Nanobody variants against a KTSC domain-containing protein

An arginine on a strand of the target, a KTSC domain-containing protein, marks this site: both a tryptophan and a phenylalanine of the starting nanobody lie against it. All structures and outcomes here are a model's predictions, untested by experiment.

Target: MYSYELYLNILITINKYIMNIKVSNLVSDSGNNIANQFSIRTPKGRYFQSYDSMIAFVPYHGLIKLDATYWDYSRTTSKYRNKFLGLTTDQIKQRIKDKTIKLTNLNK

Starting nanobody: QLQLQESGPGLVKPSETLSLTCTVSGGSVTNIFYDWSWIRQPPGKGLEWIGHIWGGVAPEYNPSLENRVTISVDTSKNQFSLKLSSVTAADTAVYYCARSRFGYPSPDAVDYRGQGTLVTVSS

Predicted starting complex, target first:
Amino acid sequence: MYSYELYLNILITINKYIMNIKVSNLVSDSGNNIANQFSIRTPKGRYFQSYDSMIAFVPYHGLIKLDATYWDYSRTTSKYRNKFLGLTTDQIKQRIKDKTIKLTNLNK
Amino acid sequence: QLQLQESGPGLVKPSETLSLTCTVSGGSVTNIFYDWSWIRQPPGKGLEWIGHIWGGVAPEYNPSLENRVTISVDTSKNQFSLKLSSVTAADTAVYYCARSRFGYPSPDAVDYRGQGTLVTVSS
């Protein structure tokens, strides 16, 4: 049970973090930055970018989106895409088929 | 039901590294709809957010601690861990691991937490 003042502080903190954009490298199991693989936190969710290509979007609300052109572009892309999404390639393919992951153009 | 259990040494010497592990049962540390967090409460003080990790690959840390903190995930054991280097007496606290709603970087965003473990920094 929270006081009104604490509740307002939670809302302000949520808005500050949700409204900010932050780019960071993905990290390995040992905690080291992985070159050219990025997590981008935005007000609407997180993007995964591999090199110069946007690969995936995990929204706070709604379906996961994958870039129709680049989502399965290379072994490196697939490896870190899977880590980012917490899914295997087979699980991703099944969810595209059953329409719980949407293919779209993330690189407009 | 989701259960979180902290483990690690309760006594750490100054200048050494505090190391704790959280074992998660009834849920997955790779669930992308949650952040997996460490928080602490020093004696007589409020809760302090240390940091979290999302998806095993995207850590975020409290700016006041970030040069001393590493949070990592072992997906094979369904665990996430805290390392805090160069500890002093000021790092004495009850440490909690926790699950938070995705994108919610506050100790008040926790929906499940462990029982907590006291870590004392002392010679």

Numbering is sequential along each chain, with no antibody scheme. The arginine is target R46, and the binder meets the surface around it through I32 in CDR1, W54, V57, P59 and E60 in CDR2, and F102 in CDR3. Each step makes replacements in the parent sequence, the best binder so far, and is judged against it.

1. I to V at position 32 shortens a CDR1 side chain that rests on target V58, I64 and L85. By the model, binding is about as likely as before, and the parent sequence stays. V32 no longer reaches target I64, but the pose shifts and binder D35 gains a salt bridge with target R46, which may help offset the loss.

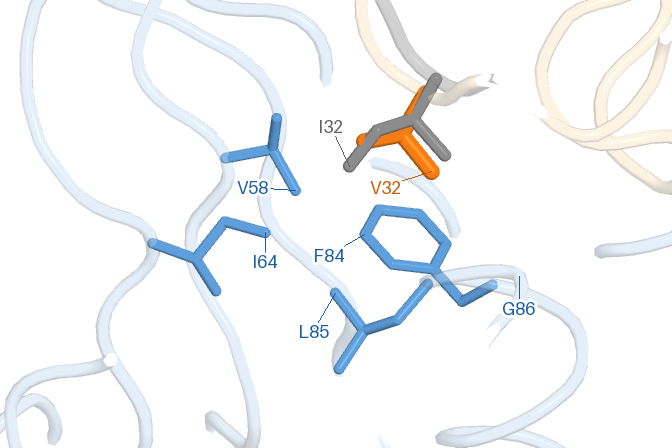
I to V at position 32 near target V58, I64 and L85, with the old side chain gray, the new one orange and target residues blue. Dashes in these pictures mark polar contacts in a single prediction; the text counts only contacts that most of the models share.

2. W to Y at position 54 changes the CDR2 ring lying against target R46, V58 and F84. The model finds the variant about equally likely to bind, so W54 is retained. Y54 loses target V58 but keeps R46 and F84, adding a hydrogen bond to the F84 backbone. A smaller aromatic seems adequate here.

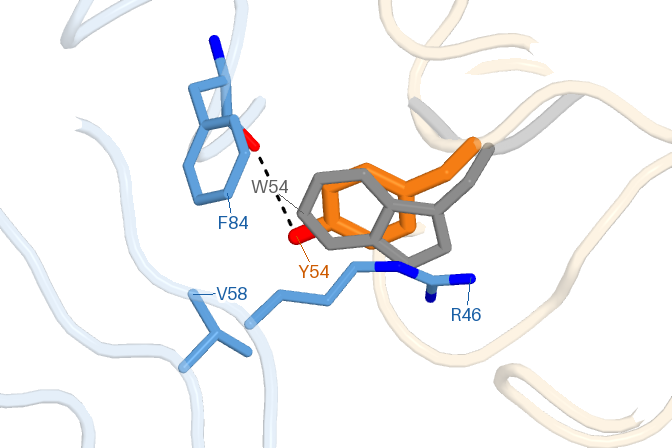
W to Y at position 54, beside target R46, V58 and F84.

3. This step combines H to D at position 52 and V to N at position 57, both in CDR2. H52 grazes target R46, while V57 touches target L26 and K83 and shares a backbone hydrogen bond with V27. The variant is less likely to bind, by the model, and is dropped. No reliable pose emerges. Lost nonpolar contact at 57 could matter, though neither replacement is isolated.

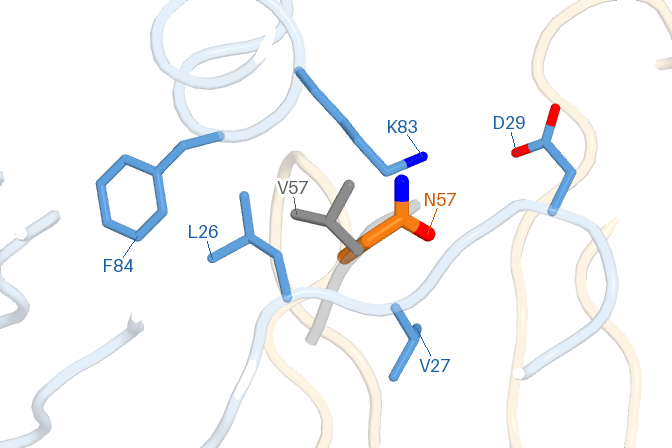
V to N at position 57, near target L26, V27 and K83.

4. E to R at position 60 reverses the charge of a CDR2 residue salt-bridged to target R41. Binding becomes far less likely in the model, and E60 stays. The variant cannot be placed with confidence, plausibly because an attraction has become a repulsion in a patch that also holds target K22 and R46.

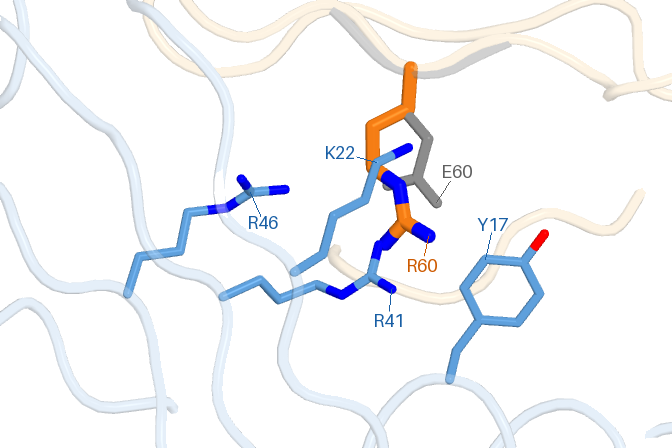
E to R at position 60, overlaid on the parent's pose, with target Y17, K22, R41 and R46.

5. V to F at position 57 enlarges the CDR2 residue beside target L26, V27 and K83. The model rates this variant less likely to bind, and it is set aside. Its pose is uncertain. The ring may be too bulky, or valine's branched shape may better suit the backbone pairing.

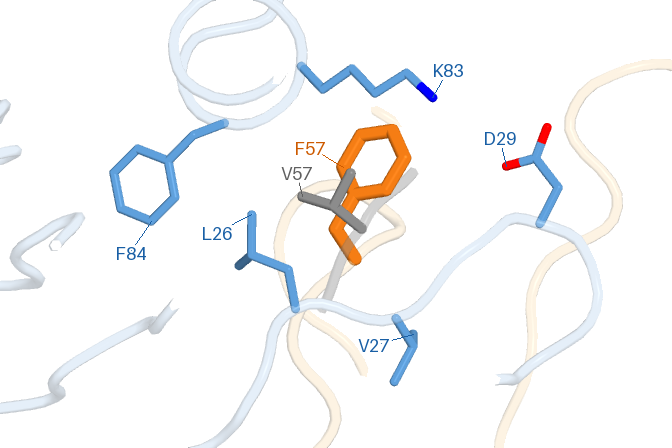
V to F at position 57, among target L26, V27, K83 and F84.

6. I to E at position 32 comes with Y to I at position 104 and P to V at position 105. I32 sits on target V58, I64 and L85, whereas the two CDR3 residues have no lasting contact. The result is far less likely to bind, by the model, and is discarded. No dependable pose is found. A charge on that hydrophobic patch is a likely cost, but the CDR3 replacements may contribute.

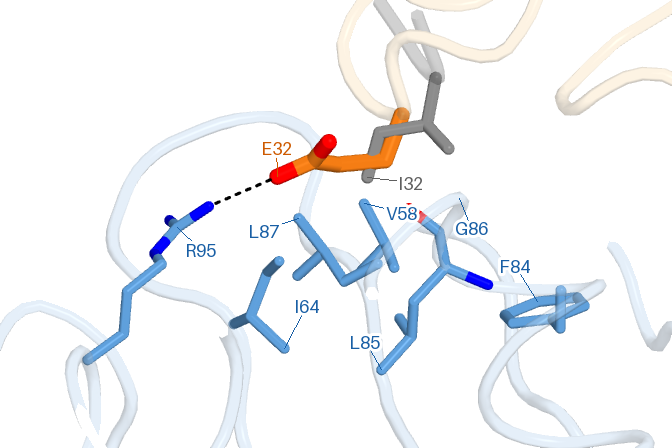
I to E at position 32, facing target V58, I64 and L85.

7. W to D at position 54 puts a small acid in place of the ring on target R46, V58 and F84. By the model, binding is less likely, leaving the parent sequence unchanged. The complex has no trustworthy pose. Since tyrosine is tolerated, a broad aromatic face appears more useful than a negative charge near target R46.

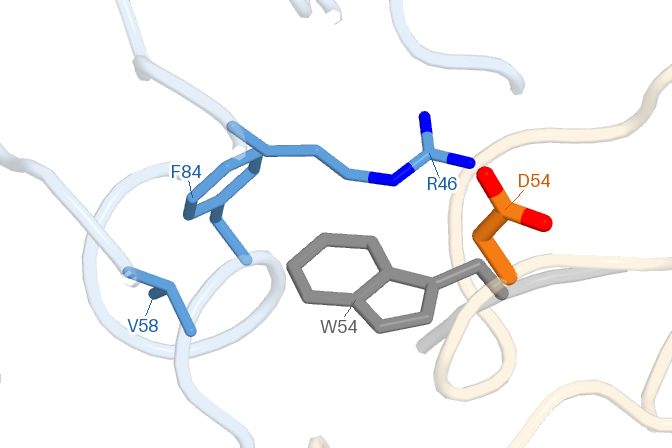
W to D at position 54, overlaid on the parent's pose, with target R46, V58 and F84.

8. The replacements are I to V at position 53, E to V at position 60 and F to E at position 102. I53 has no regular target partner, E60 pairs with target R41, and F102 leans on target R46, V58 and Y60. The model judges binding far less likely, and none is kept. The pose is unresolved. Removing the acid at 60 could explain this, in line with step 4, but the effects cannot be separated.

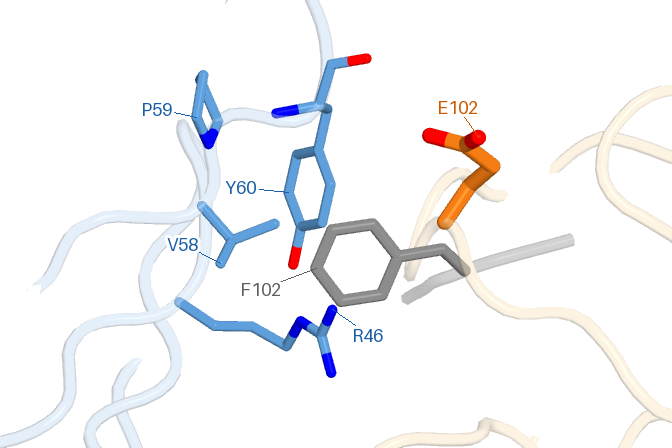
F to E at position 102, beside target R46, V58, P59 and Y60.

9. CDR2 receives V to D at position 57, A to G at position 58 and P to L at position 59. All three old residues meet target V27, with V57 also on target L26 and K83, and A58 only brushing V27, S39 and R46. This variant is far less likely to bind in the model and goes no further. It has no convincing pose. Gaining glycine and losing proline may loosen the stretch that pairs with the target backbone.

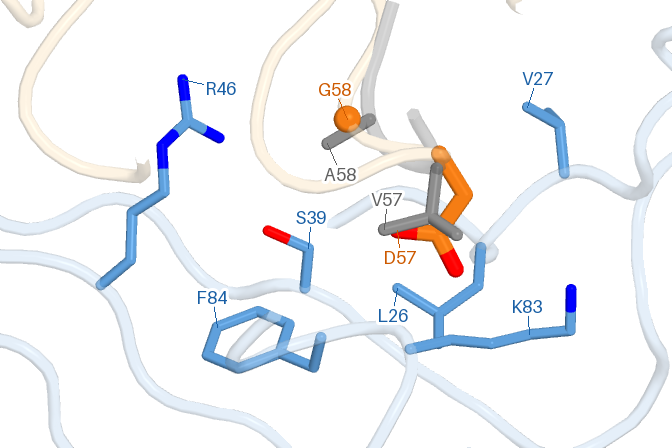
V to D at position 57 and A to G at position 58, overlaid on the parent's pose, near target L26, V27, S39 and K83.

10. R to P at position 101 alters a CDR3 residue with no persistent target contact. The variant is more likely to bind, by the model, and becomes the parent sequence. P101 also lacks a partner, so contacts do not explain the gain. Proline might stiffen the loop, or shedding a positive charge might help near a basic surface.

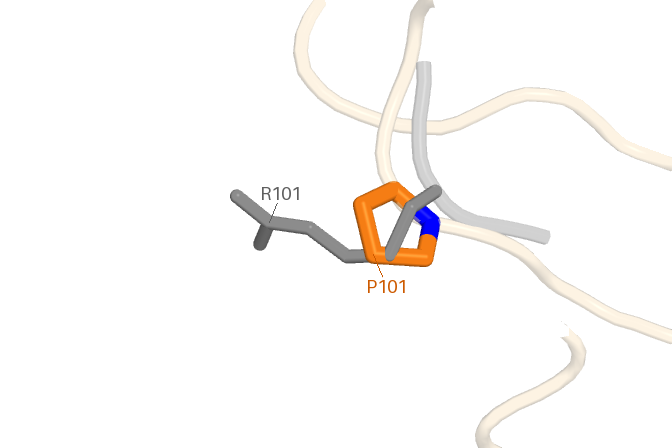
R to P at position 101, with no target residue near enough to draw.

11. V to I at position 29 in CDR1 accompanies F to T at position 102. V29 makes no stable contact, while F102 lies on target R46, V58 and Y60. By the model, binding is more likely, and both replacements carry forward. I29 stays uninvolved and T102 only skims target Y60. However, the pose shifts: binder S72 meets target S30, and binder V73 pairs its backbone with target D29. These additions may outweigh the lost ring, though neither replacement can be credited alone.

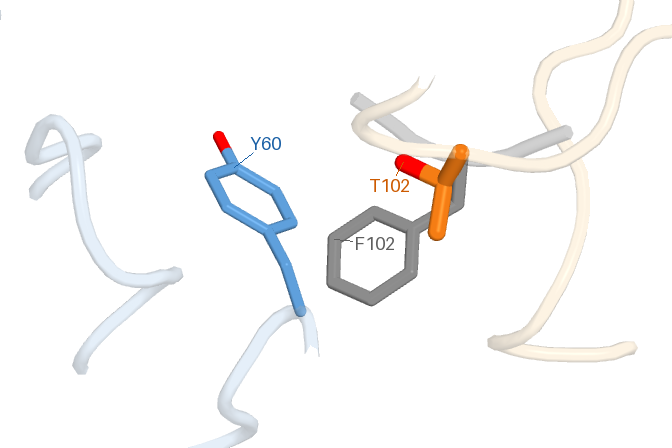
F to T at position 102 near target Y60, with the old binder overlaid on the new pose.

12. This step makes G to M at position 56, Y to V at position 61 and T to Y at position 102. The old residues lightly touch target V27, Y17 and Y60, respectively. The model finds the variant far more likely to bind, making it the parent sequence. In a shifted pose, M56 lies on target V27 and K83 and takes over the V27 backbone bond from binder V57, while binder A58 pairs with the backbone of target N25. Y102 rests on target R46, V58 and Y60 and hydrogen-bonds to the R46 and V58 backbones. V61 has no consistent contact. Added packing and backbone bonding probably underlie the joint gain.

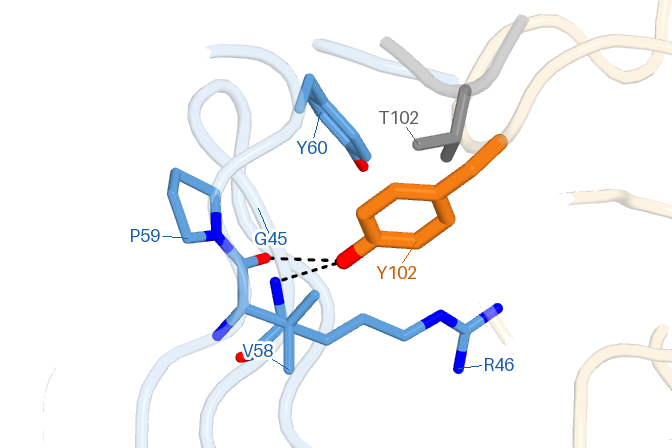
T to Y at position 102, among target G45, R46, V58 and Y60.

13. P to V at position 107 changes a CDR3 residue without a settled target contact. The modelled likelihood of binding hardly moves, and P107 stays. V107 finds no partner either. Binder S106 loses its contact with target I14, which therefore seems minor.

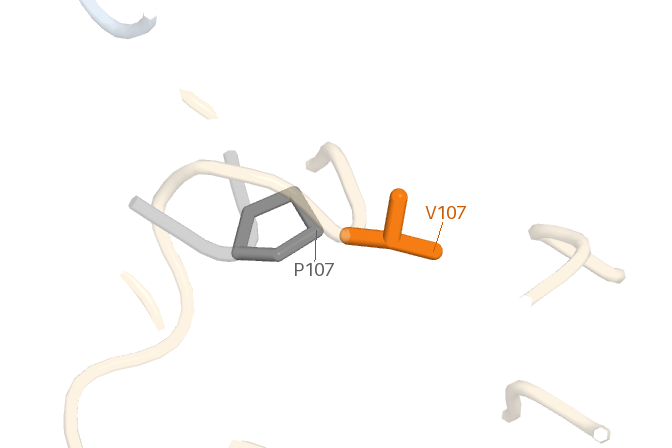
P to V at position 107, with no target residue within drawing range.

14. I to V at position 32 joins W to S at position 54 and D to M at position 108. I32 touches target V58 and L85, W54 covers target R46 and F84, and D108 in CDR3 grazes target Y7 and I10. Binding is far less likely, by the model, so the parent sequence stands. V32 keeps the same partners, S54 hydrogen-bonds to target R46, and M108 reaches target Y2 and I10. Binder E60 trades its salt bridge with target R46 for one with K22. The missing ring is the leading suspect, given steps 2 and 7.

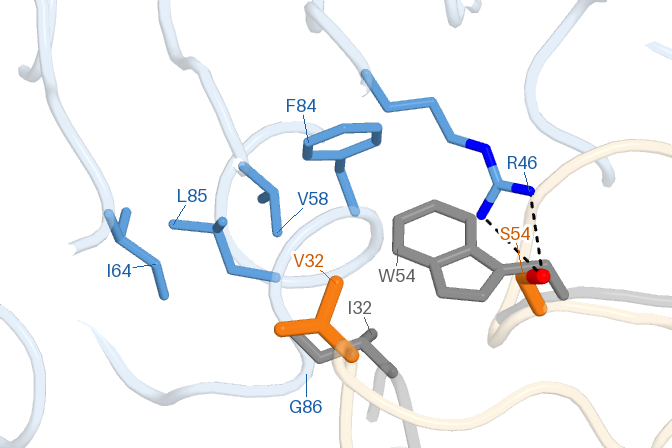
I to V at position 32 and W to S at position 54, with target R46, V58, F84 and L85.

15. W to Y at position 54 is combined with M to G at position 56 and D to G at position 108. W54 contacts target R46 and F84, M56 holds target V27 and K83, and D108 brushes target Y7 and I10. The model makes this variant far less likely to bind, and it is not kept. Y54 behaves as in step 2, but G56 and G108 scarcely reach target V27 and I10, respectively. The pose shifts, and binder A58 loses its bond to target N25. Losing methionine may undo the CDR2 pairing, although position 108 could share the blame.

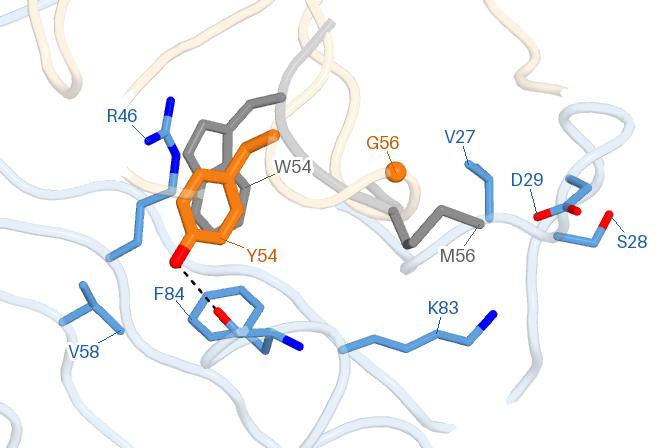
W to Y at position 54 and M to G at position 56, with target V27, R46, K83 and F84.

16. The replacements are I to A at position 32, Y to F at position 102 and D to G at position 108. I32 rests on target V58 and L85, Y102 contacts target Y60 and bonds to the R46 and V58 backbones, and D108 skims target Y7 and I10. By the model, the variant is far less likely to bind, and the parent sequence remains. In a shifted pose, A32 and G108 make only faint contact, and F102 touches target V58, P59 and Y60 without hydrogen bonds. The lost hydroxyl and thinner packing at 32 may both matter. D108 also changes in steps 14 and 15, so a role for it cannot be excluded.

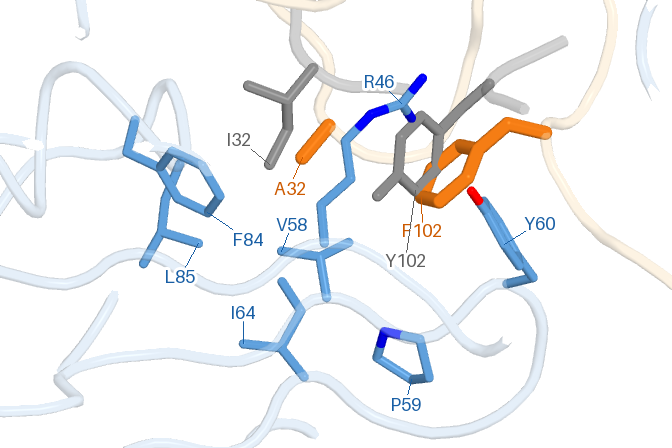
Y to F at position 102 and I to A at position 32, with target R46, V58, Y60 and L85.

The best design is the variant from step 12, far more likely to bind than the start, by the model. It differs from the start in having I29, M56, V61, P101 and Y102.

Final nanobody: QLQLQESGPGLVKPSETLSLTCTVSGGSITNIFYDWSWIRQPPGKGLEWIGHIWGMVAPEVNPSLENRVTISVDTSKNQFSLKLSSVTAADTAVYYCARSPYGYPSPDAVDYRGQGTLVTVSS

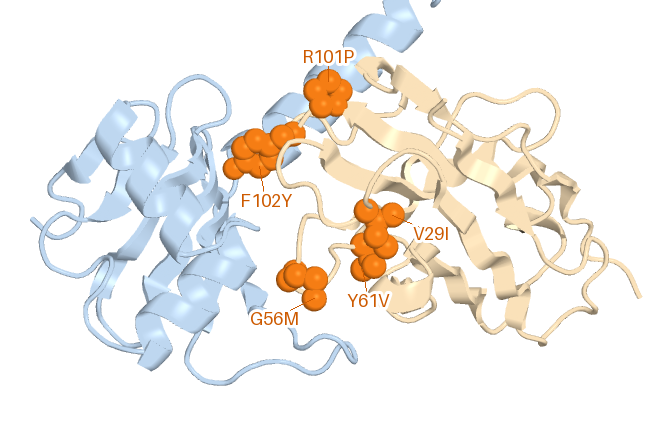
The whole final complex, with the target pale blue, the binder pale orange and side chains that differ from the start as orange spheres.

The predictions favor a binder with an aromatic residue at 54 against target R46 and F84, and glutamate at 60 beside target R41 and R46. Position 32 suits a branched hydrophobic side chain on target V58 and L85, and 57 suits valine. M56 and Y102, supported only by combined replacements, each join packing to hydrogen bonds with the target backbone. Proline is favored at 101 without any lasting contact, and binder W49, H52, E60 and P105 gather around target Y17.

The predictions disfavor a positive charge at 60, a small polar residue at 54 and a bulky ring at 57. Less directly, they argue against polar residues at 57, a charged or very small residue at 32, and giving up the methionine at 56 or the hydroxyl of Y102.